# Shaping a nanobody against the OCT domain of Obg

The target is the OCT domain of the GTPase Obg from Levilactobacillus brevis. The site of interest combines helices, beta strands and neighboring loops.

Target sequence: YNFQPEAEFTLNQDADGTWILGGDKLVKLFKMTDVNHEESLLRFARQMRGMGVDDSLREHGAKNGDLVKIDDFTFEYMA

Starting nanobody (VHH) sequence: EVQLLESGGGEVQPGGSLRLSCAASGFTISDHDLSWYRQAPGKQREWVSTISSDGSTEYAESVKGRFTISRDNAKNTLYLQMSSLRAEDTAVYYCAKVYSLGLLLFRMPDSWGQGTLVTVKP

A model of the two together, with the target as the first chain:
């Protein structure tokens, strides 16, 4: 009973309501991102969408303006 | 150089009104998405409202119906009209230049204003 599919990322919610993104694949992509360079950060945002991060947030009930955090970087969810 | 400067904060009684301003320089506000955020002492900064480059607006549920975001493109200035203020609205309010992709909105580091304090007396 150990063959559940592995997720490309993890999604949890902390006590303050902030959505916390993790998972080795997603964190590796983030660490390759230059957060001080707009094009690099936009590319990372597209990668997250392609992995289903947007869909997962919607399915878990994220509301407009909820904070979404990966490592030390924060996004806002907007429906 | 992108600069954002908030003003218009102050003390107000519950049920009162304030209008915040955010003077922008170094970019044209009509070409970008702009947001208001707020941070109460000891809490995380929270999103309040966004006006998109096309003029559409979005609000956090906690302020919907009480706050109105707007802009004056000729003055390159963003506004937040606040009414029916409550004690929980007490915070430092910040404006920010933001970017959206899909269902996510993000802001570059250092694209914040310095903030303006709003205090709603108990």
């Amino acid at each position: 009973y150990n063959f559940q599919p592995e997720a490309e990322f993890t999604l949890n919610q902390d006590a303050d309501g902030t959505w916390i993104l993790g998972g080795d694949k997603l964190v590796k992509l983030f660490k390759m991102t230059d957060v001080n360079h707009e094009e690099s950060l936009l590319r990372f945002a597209r990668q997250m969408r392609g992995m289903g991060v947007d869909d997962s947030l919607r399915e878990h009930g994220a509301k407009n303006g909820d904070l979404v955090k990966i490592d030390d970087f924060t996004f806002e969810y907007m429906a | 150089e992108v600069q954002l400067l908030e003003s218009g904060g102050g003390e107000v009684q519950p049920g009162g009104s304030l209008r915040l301003s955010c003077a922008a320089s170094g970019f044209t506000i009509s070409d970008h998405d702009l947001s208001w955020y707020r941070q109460a002492p000891g809490k995380q900064r929270e999103w309040v409202s966004t006006i998109s480059s096309d003029g559409s607006t979005e609000y956090a549920e906690s302020v919907k119906g009480r706050f109105t975001i707007s802009r004056d493109n000729a003055k390159n200035t963003l506004y937040l009209q606040m009414s029916s203020l409550r004690a929980e609205d007490t915070a430092v309010y910040y404006c920010a230049k933001v970017y959206s992709l899909g269902l996510l909105l993000f802001r570059m580091p250092d694209s914040w204003g310095q903030g303006t304090l709003v205090t709603v007396k108990p």

Every structure and binding outcome here is a computational prediction, not a measurement. Residues are numbered sequentially along each chain, without an antibody numbering scheme. Each variant is made from the best design so far, called the template, and compared with it.

## L105M

Binder L105 sits in CDR3, the third antigen-binding loop. Its contacts are unknown, because the starting design has no reliable placement on the target. Does L105M weaken or strengthen the association?

It is predicted to weaken it. The variant cannot be placed reliably either, so no contacts explain the result.

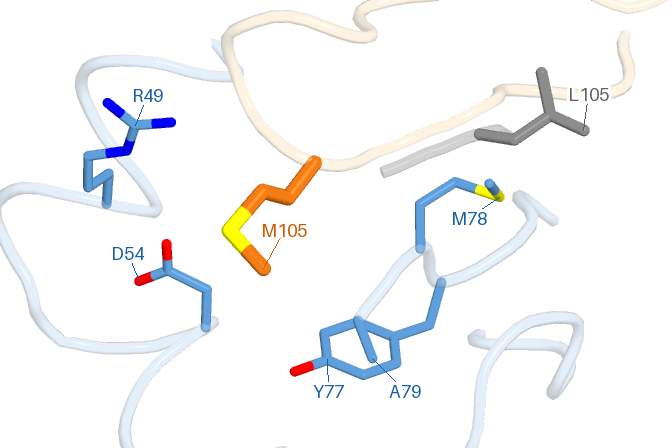
L105M near target R49, D54, Y77, M78 and A79 (blue), with the old side chain gray, the new one orange and the old binder laid onto the new pose. Dashes in these pictures mark polar contacts in a single prediction; the text follows the consensus of the predictions, so the two can differ.

## G102P

Binder G102, also in CDR3, likewise has no known partners. Does G102P render the binder less effective?

Yes, less effective in the prediction, and its placement stays uncertain. Proline restricts the backbone and may exclude a loop shape that glycine allows.

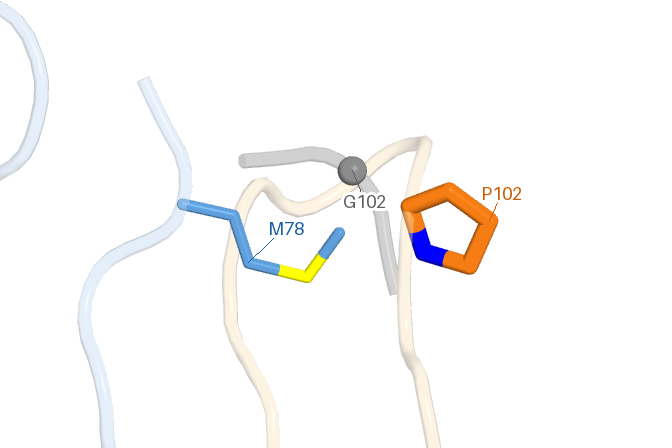
G102P near target M78, with the old binder laid onto the new pose.

## M108N

Binder M108 is a hydrophobic CDR3 residue whose contacts are also undefined. Does M108N help, hurt or make no difference?

It helps predicted binding, and this variant becomes the template. The binder now adopts a defined position, with N108 against target N36. A small polar side chain may suit this polar neighbor better than methionine does.

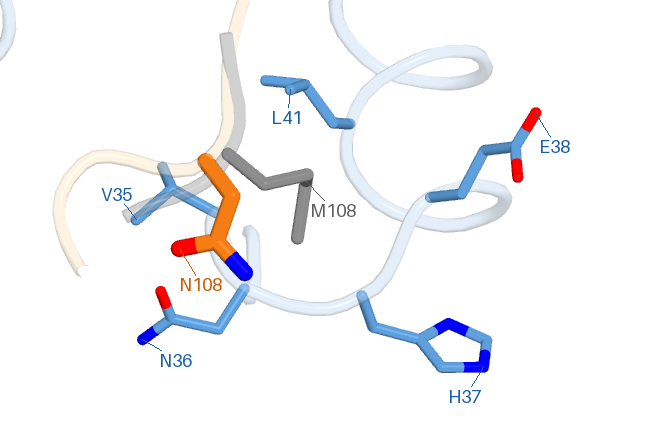
M108N with target V35, N36, H37, E38 and L41.

## F106G

In the new template, CDR3 residue F106 rests among target L41, A45, M48, F73 and F75. Is F106G tolerated without loss of affinity?

No, predicted affinity falls sharply, and the binder loses its defined position. Removing the ring probably empties a hydrophobic space between helix and strand.

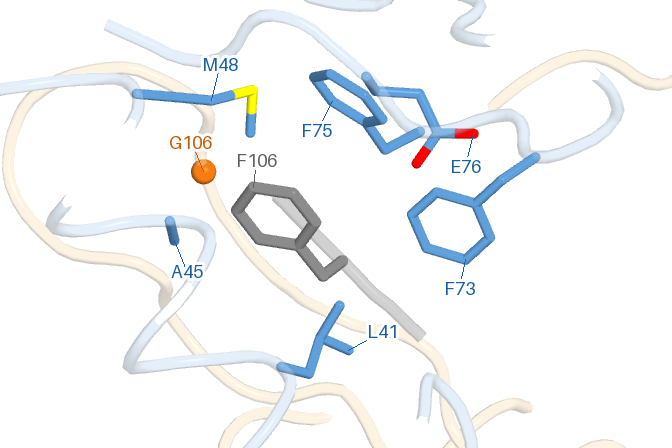
F106G laid onto the template's pose, with target L41, A45, M48, F73 and F75.

## L105K

Binder L105 touches target E76 and M78, and its backbone hydrogen-bonds to that of E76. Does L105K weaken or strengthen the association?

It greatly weakens the modelled association, leaving no dependable pose. Lysine might seem a good match for glutamate, but leucine's compact nonpolar shape apparently matters more.

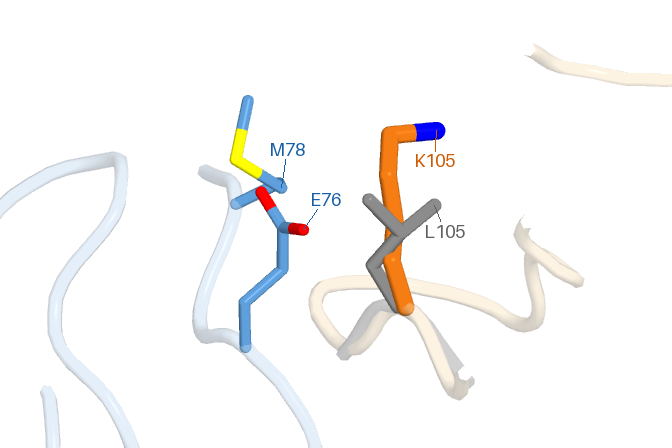
L105K with target E76 and M78.

## P109L

Binder P109, in CDR3, lies against target V35 and F73. Does P109L make the binder less effective?

Yes, far less by prediction, and the complex becomes uncertain. Leucine is also hydrophobic, so proline's contribution may lie in shaping the loop.

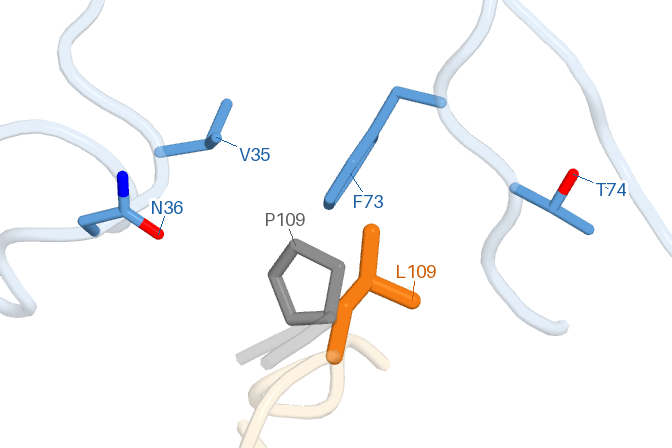
P109L with target V35, N36, F73 and T74.

## L105R

Binder L105 still contacts target E76 and M78. Is arginine here helpful, harmful or neutral?

It is harmful to predicted binding. R105 keeps the backbone bond to target E76 and the contact with M78, but no longer packs against E76. The backbone bond alone seems insufficient to make this position work well.

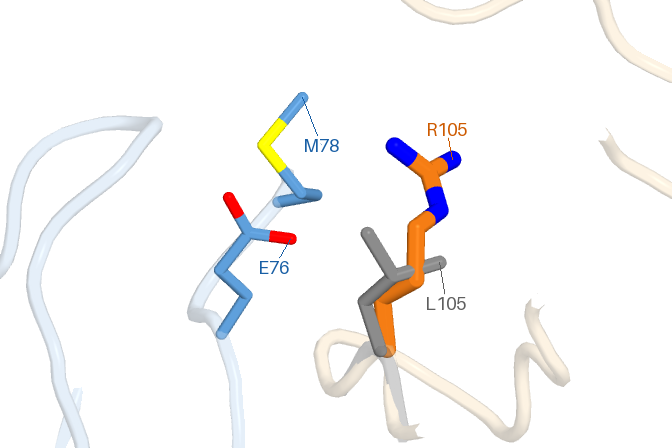
L105R with target E76 and M78.

## L104M

Binder L104, in CDR3, touches target D54 and F75. Is L104M tolerated without loss of affinity?

No, computed affinity drops. M104 keeps both partners and also reaches target L57, so the contacts do not explain the loss. Methionine's greater flexibility may carry a cost.

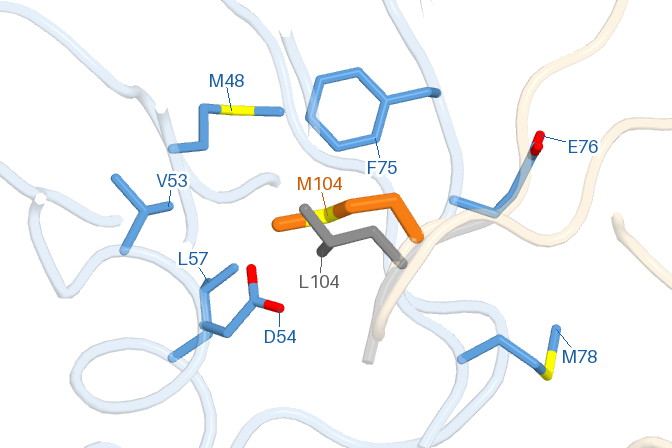
L104M with target M48, V53, D54, L57 and F75.

## F106L

Binder F106 spans the target's hydrophobic patch, from L41, A45 and M48 to F73 and F75. Does F106L weaken or strengthen the association?

It weakens it severely in the prediction, and no clear binding position remains. Hydrophobicity alone appears inadequate here without the size and flat face of phenylalanine.

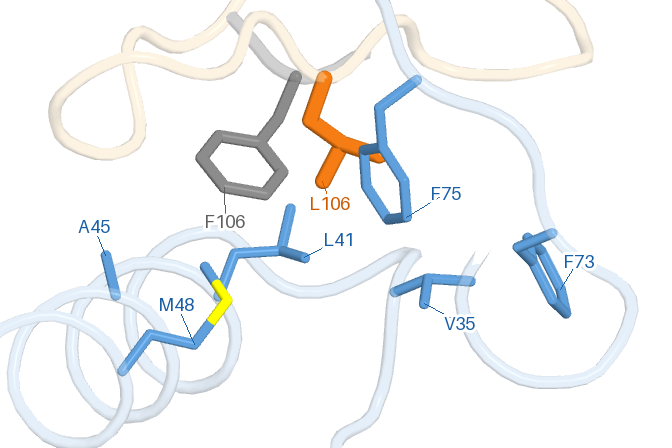
F106L with target V35, L41, A45, M48, F73 and F75.

## L104I

Binder L104, against target D54 and F75, is exchanged for its isomer. Does L104I render the binder less effective?

Yes, it is predicted to be much less effective, with no reliable placement. Isoleucine branches closer to the backbone. Together with L104M, this suggests that leucine's particular shape matters.

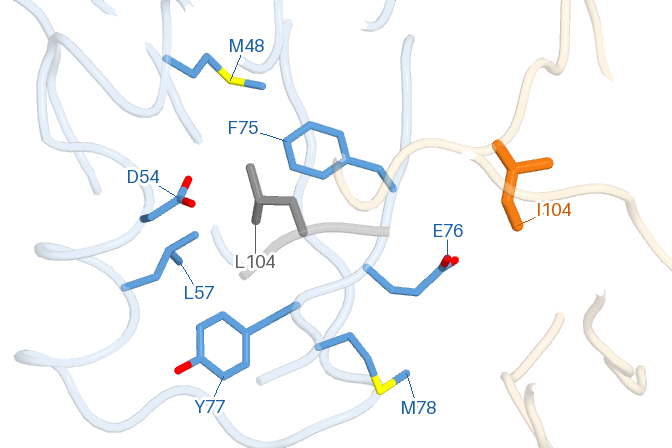
L104I laid onto the template's pose, with target M48, D54, L57 and F75.

## F106I

Isoleucine now replaces the binder ring that meets target L41, A45, M48, F73 and F75. Does F106I help, hurt or change nothing?

It hurts modelled binding, and the pose is again unresolved. Like leucine, isoleucine probably cannot cover the surface that the ring does.

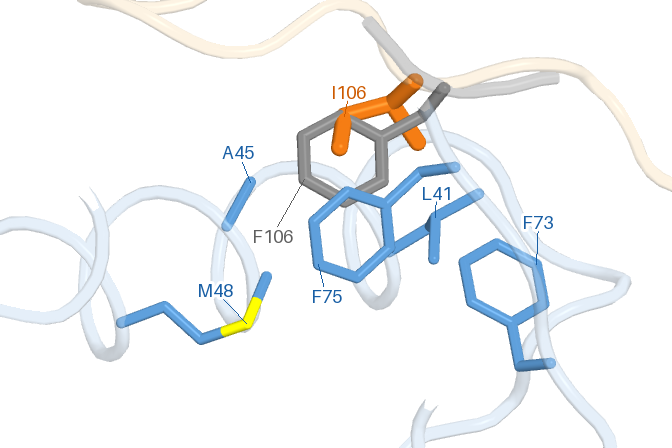
F106I with target L41, A45, M48, F73 and F75.

## L103M

CDR3 residue L103 touches target D54, R58, Y77 and A79, and its backbone hydrogen-bonds to D54 and to the backbone of M78. Is L103M tolerated without loss of affinity?

Yes, predicted affinity is about unchanged, and the template keeps leucine. M103 retains these interactions except the hydrogen bond to target D54, while binder N108 gains one to target N36. The two similarly sized side chains seem to do much the same job.

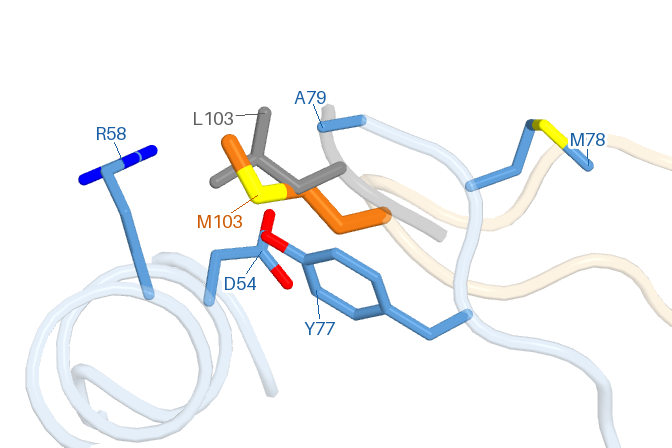
L103M with target D54, R58, Y77, M78 and A79.

## D110L

Binder D110, in CDR3, only grazes target N36. Does D110L weaken or strengthen the association?

It greatly weakens the predicted association, and the binder no longer settles in a clear position. So slight a contact does not explain this; aspartate may instead support the loop's conformation.

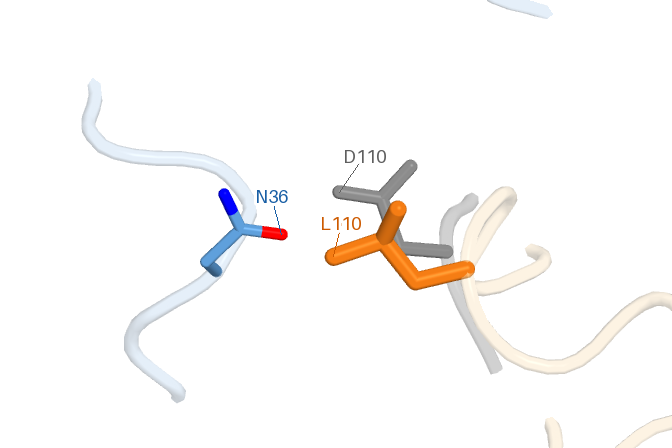
D110L with target N36.

## L103F

Binder L103 lies against target D54, R58, Y77 and A79. Does the bulkier L103F render the binder less effective?

No, it is predicted to be far more effective, and the substitution joins M108N in the template. F103 contacts target M48, R49, V53, D54, L57 and Y77. It keeps the backbone bond to M78 but gives up R58, A79 and the hydrogen bond to D54. The ring probably fills a largely hydrophobic hollow that leucine and methionine do not occupy.

Elsewhere, binder framework residue Q44 now touches target D16 and hydrogen-bonds to T18, while binder L101 trades target A45 for F75.

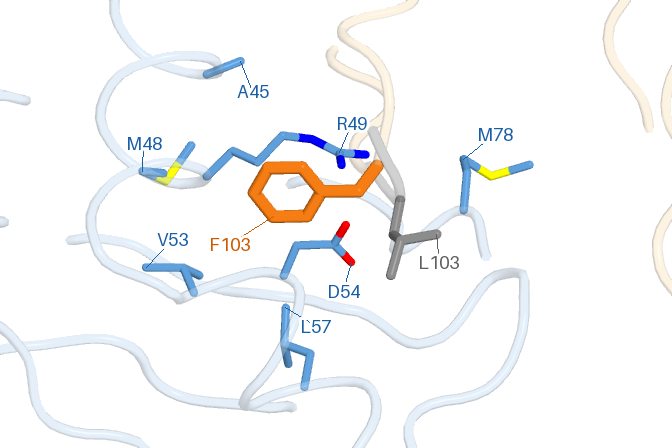
L103F with target M48, R49, V53, D54, L57 and M78.

## L105R revisited

In this template, binder L105 touches target M78 and pairs its backbone with E76. Does L105R help, hurt or prove neutral here?

It hurts predicted binding. R105 keeps both interactions and adds packing and a salt bridge with target E76, while binder framework residue W47 shifts from target M78 to E76. The charge pair apparently fails to repay the loss of leucine.

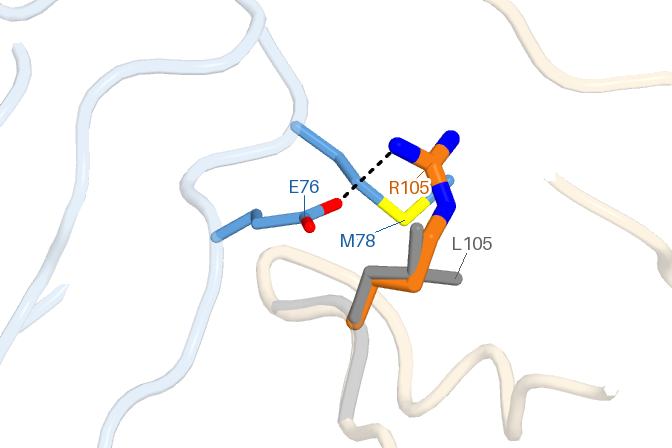
L105R beside target E76 and M78.

## R107A

Binder R107, in CDR3, makes no consistent contact with the target. Is R107A tolerated without loss of affinity?

Yes, and predicted affinity even improves, so R107A enters the template. A107 has no steady partner either, and binder P109 loses contact with target F73, which leaves the gain unexplained by contacts. Removing a long, charged side chain may help the loop settle.

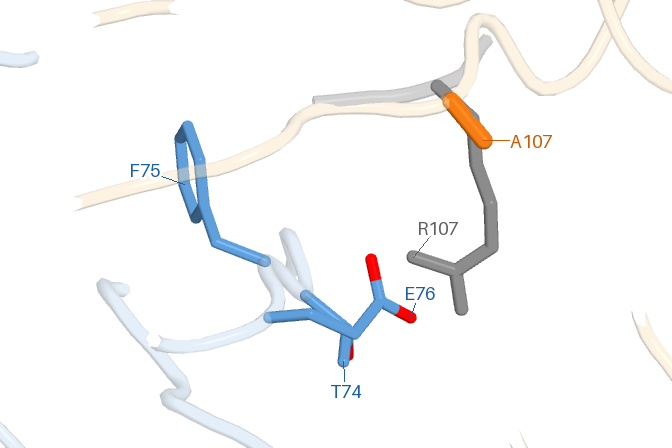
R107A with target T74, F75 and E76.

## L105R in another context

With R107 gone, binder L105 still touches target M78 and bonds to the backbone of E76. Does L105R now weaken or strengthen the association?

It again weakens the computed association. R105 keeps those interactions and also presses against target E76. Binder W47 moves from target M78 to E76, and binder Q44 loses its hold on target T18 and L67. Since arginine fares worse in each template tried, the preference for leucine seems to belong to the position itself.

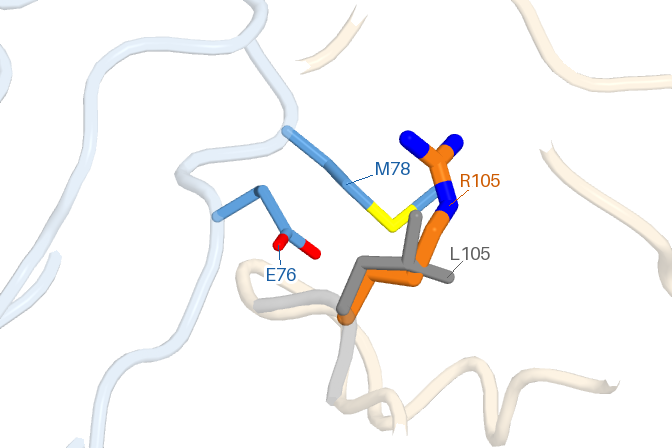
L105R alongside target E76 and M78.

## L101Y

CDR3 residue L101 contacts target L41, L42 and F75. Does L101Y make the binder less effective?

No, it is about equally effective in the prediction, and the template stays as it is. Y101 touches target L42 and A45. Binder F103 gains target F75 and binder L105 gains packing with target E76, whereas binder L104 loses target M48 and V68 and binder F106 loses target F75. These changes plausibly cancel out.

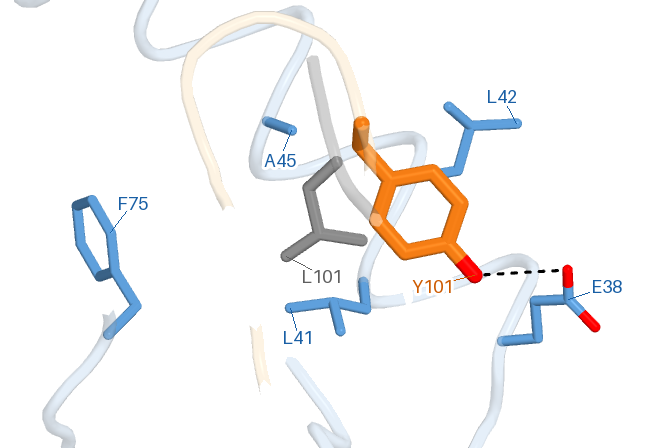
L101Y with target E38, L41, L42, A45 and F75.

## F106H

Binder F106 now sits among target V35, L41, F73 and F75. Is F106H helpful, harmful or neutral?

It is very harmful to predicted binding. H106 hydrogen-bonds to the backbone of target V35 and still meets L41 and F75, but loses packing with V35 and F73. As with the other replacements here, the likely problem is the absence of a large nonpolar ring.

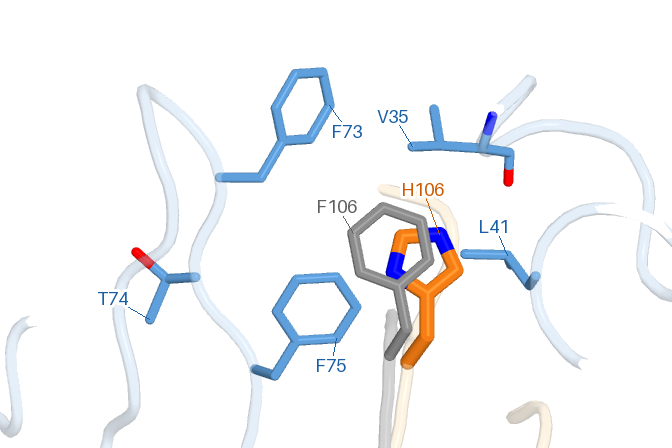
F106H with target V35, L41, F73, T74 and F75.

## The resulting design

The best design carries M108N, L103F and R107A. Its predicted binding is far better than the start's, and its interface is modelled with confidence.

Final sequence: EVQLLESGGGEVQPGGSLRLSCAASGFTISDHDLSWYRQAPGKQREWVSTISSDGSTEYAESVKGRFTISRDNAKNTLYLQMSSLRAEDTAVYYCAKVYSLGFLLFANPDSWGQGTLVTVKP

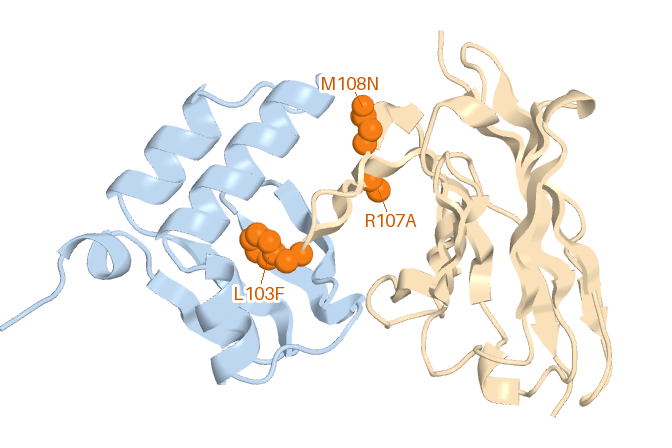
The whole final complex, with the target pale blue, the binder pale orange and the side chains changed by L103F, R107A and M108N as orange spheres.

## What this target wants from a binder

The predictions favor a hydrophobic CDR3 that covers the surface between the target's helices and strands, with binder positions 103 and 105 making backbone hydrogen bonds to target M78 and E76. Phenylalanine is preferred at binder 103, against target M48, V53, L57 and Y77, and at binder 106, against target V35, L41, F73 and F75. Leucine is the best residue tried at binder 104 and 105, while 101 accepts leucine or tyrosine.

Around this core, binder Y99 meets target E38 and L41. The framework also contributes, though it is untested by substitution: binder Y37 and Q44 hydrogen-bond to target E76 and T18 respectively, and binder W47 rests on target G65 and M78.

Within the binder, the predictions also favor a small alanine at 107, a polar asparagine at 108, and keeping P109 and D110 despite their limited contact. They argue against smaller or more polar residues at 106, methionine or isoleucine at 104, and positive charge at 105, even where a salt bridge can form. Proline at 102 and methionine at 105, tried only in the starting design, are disfavored too.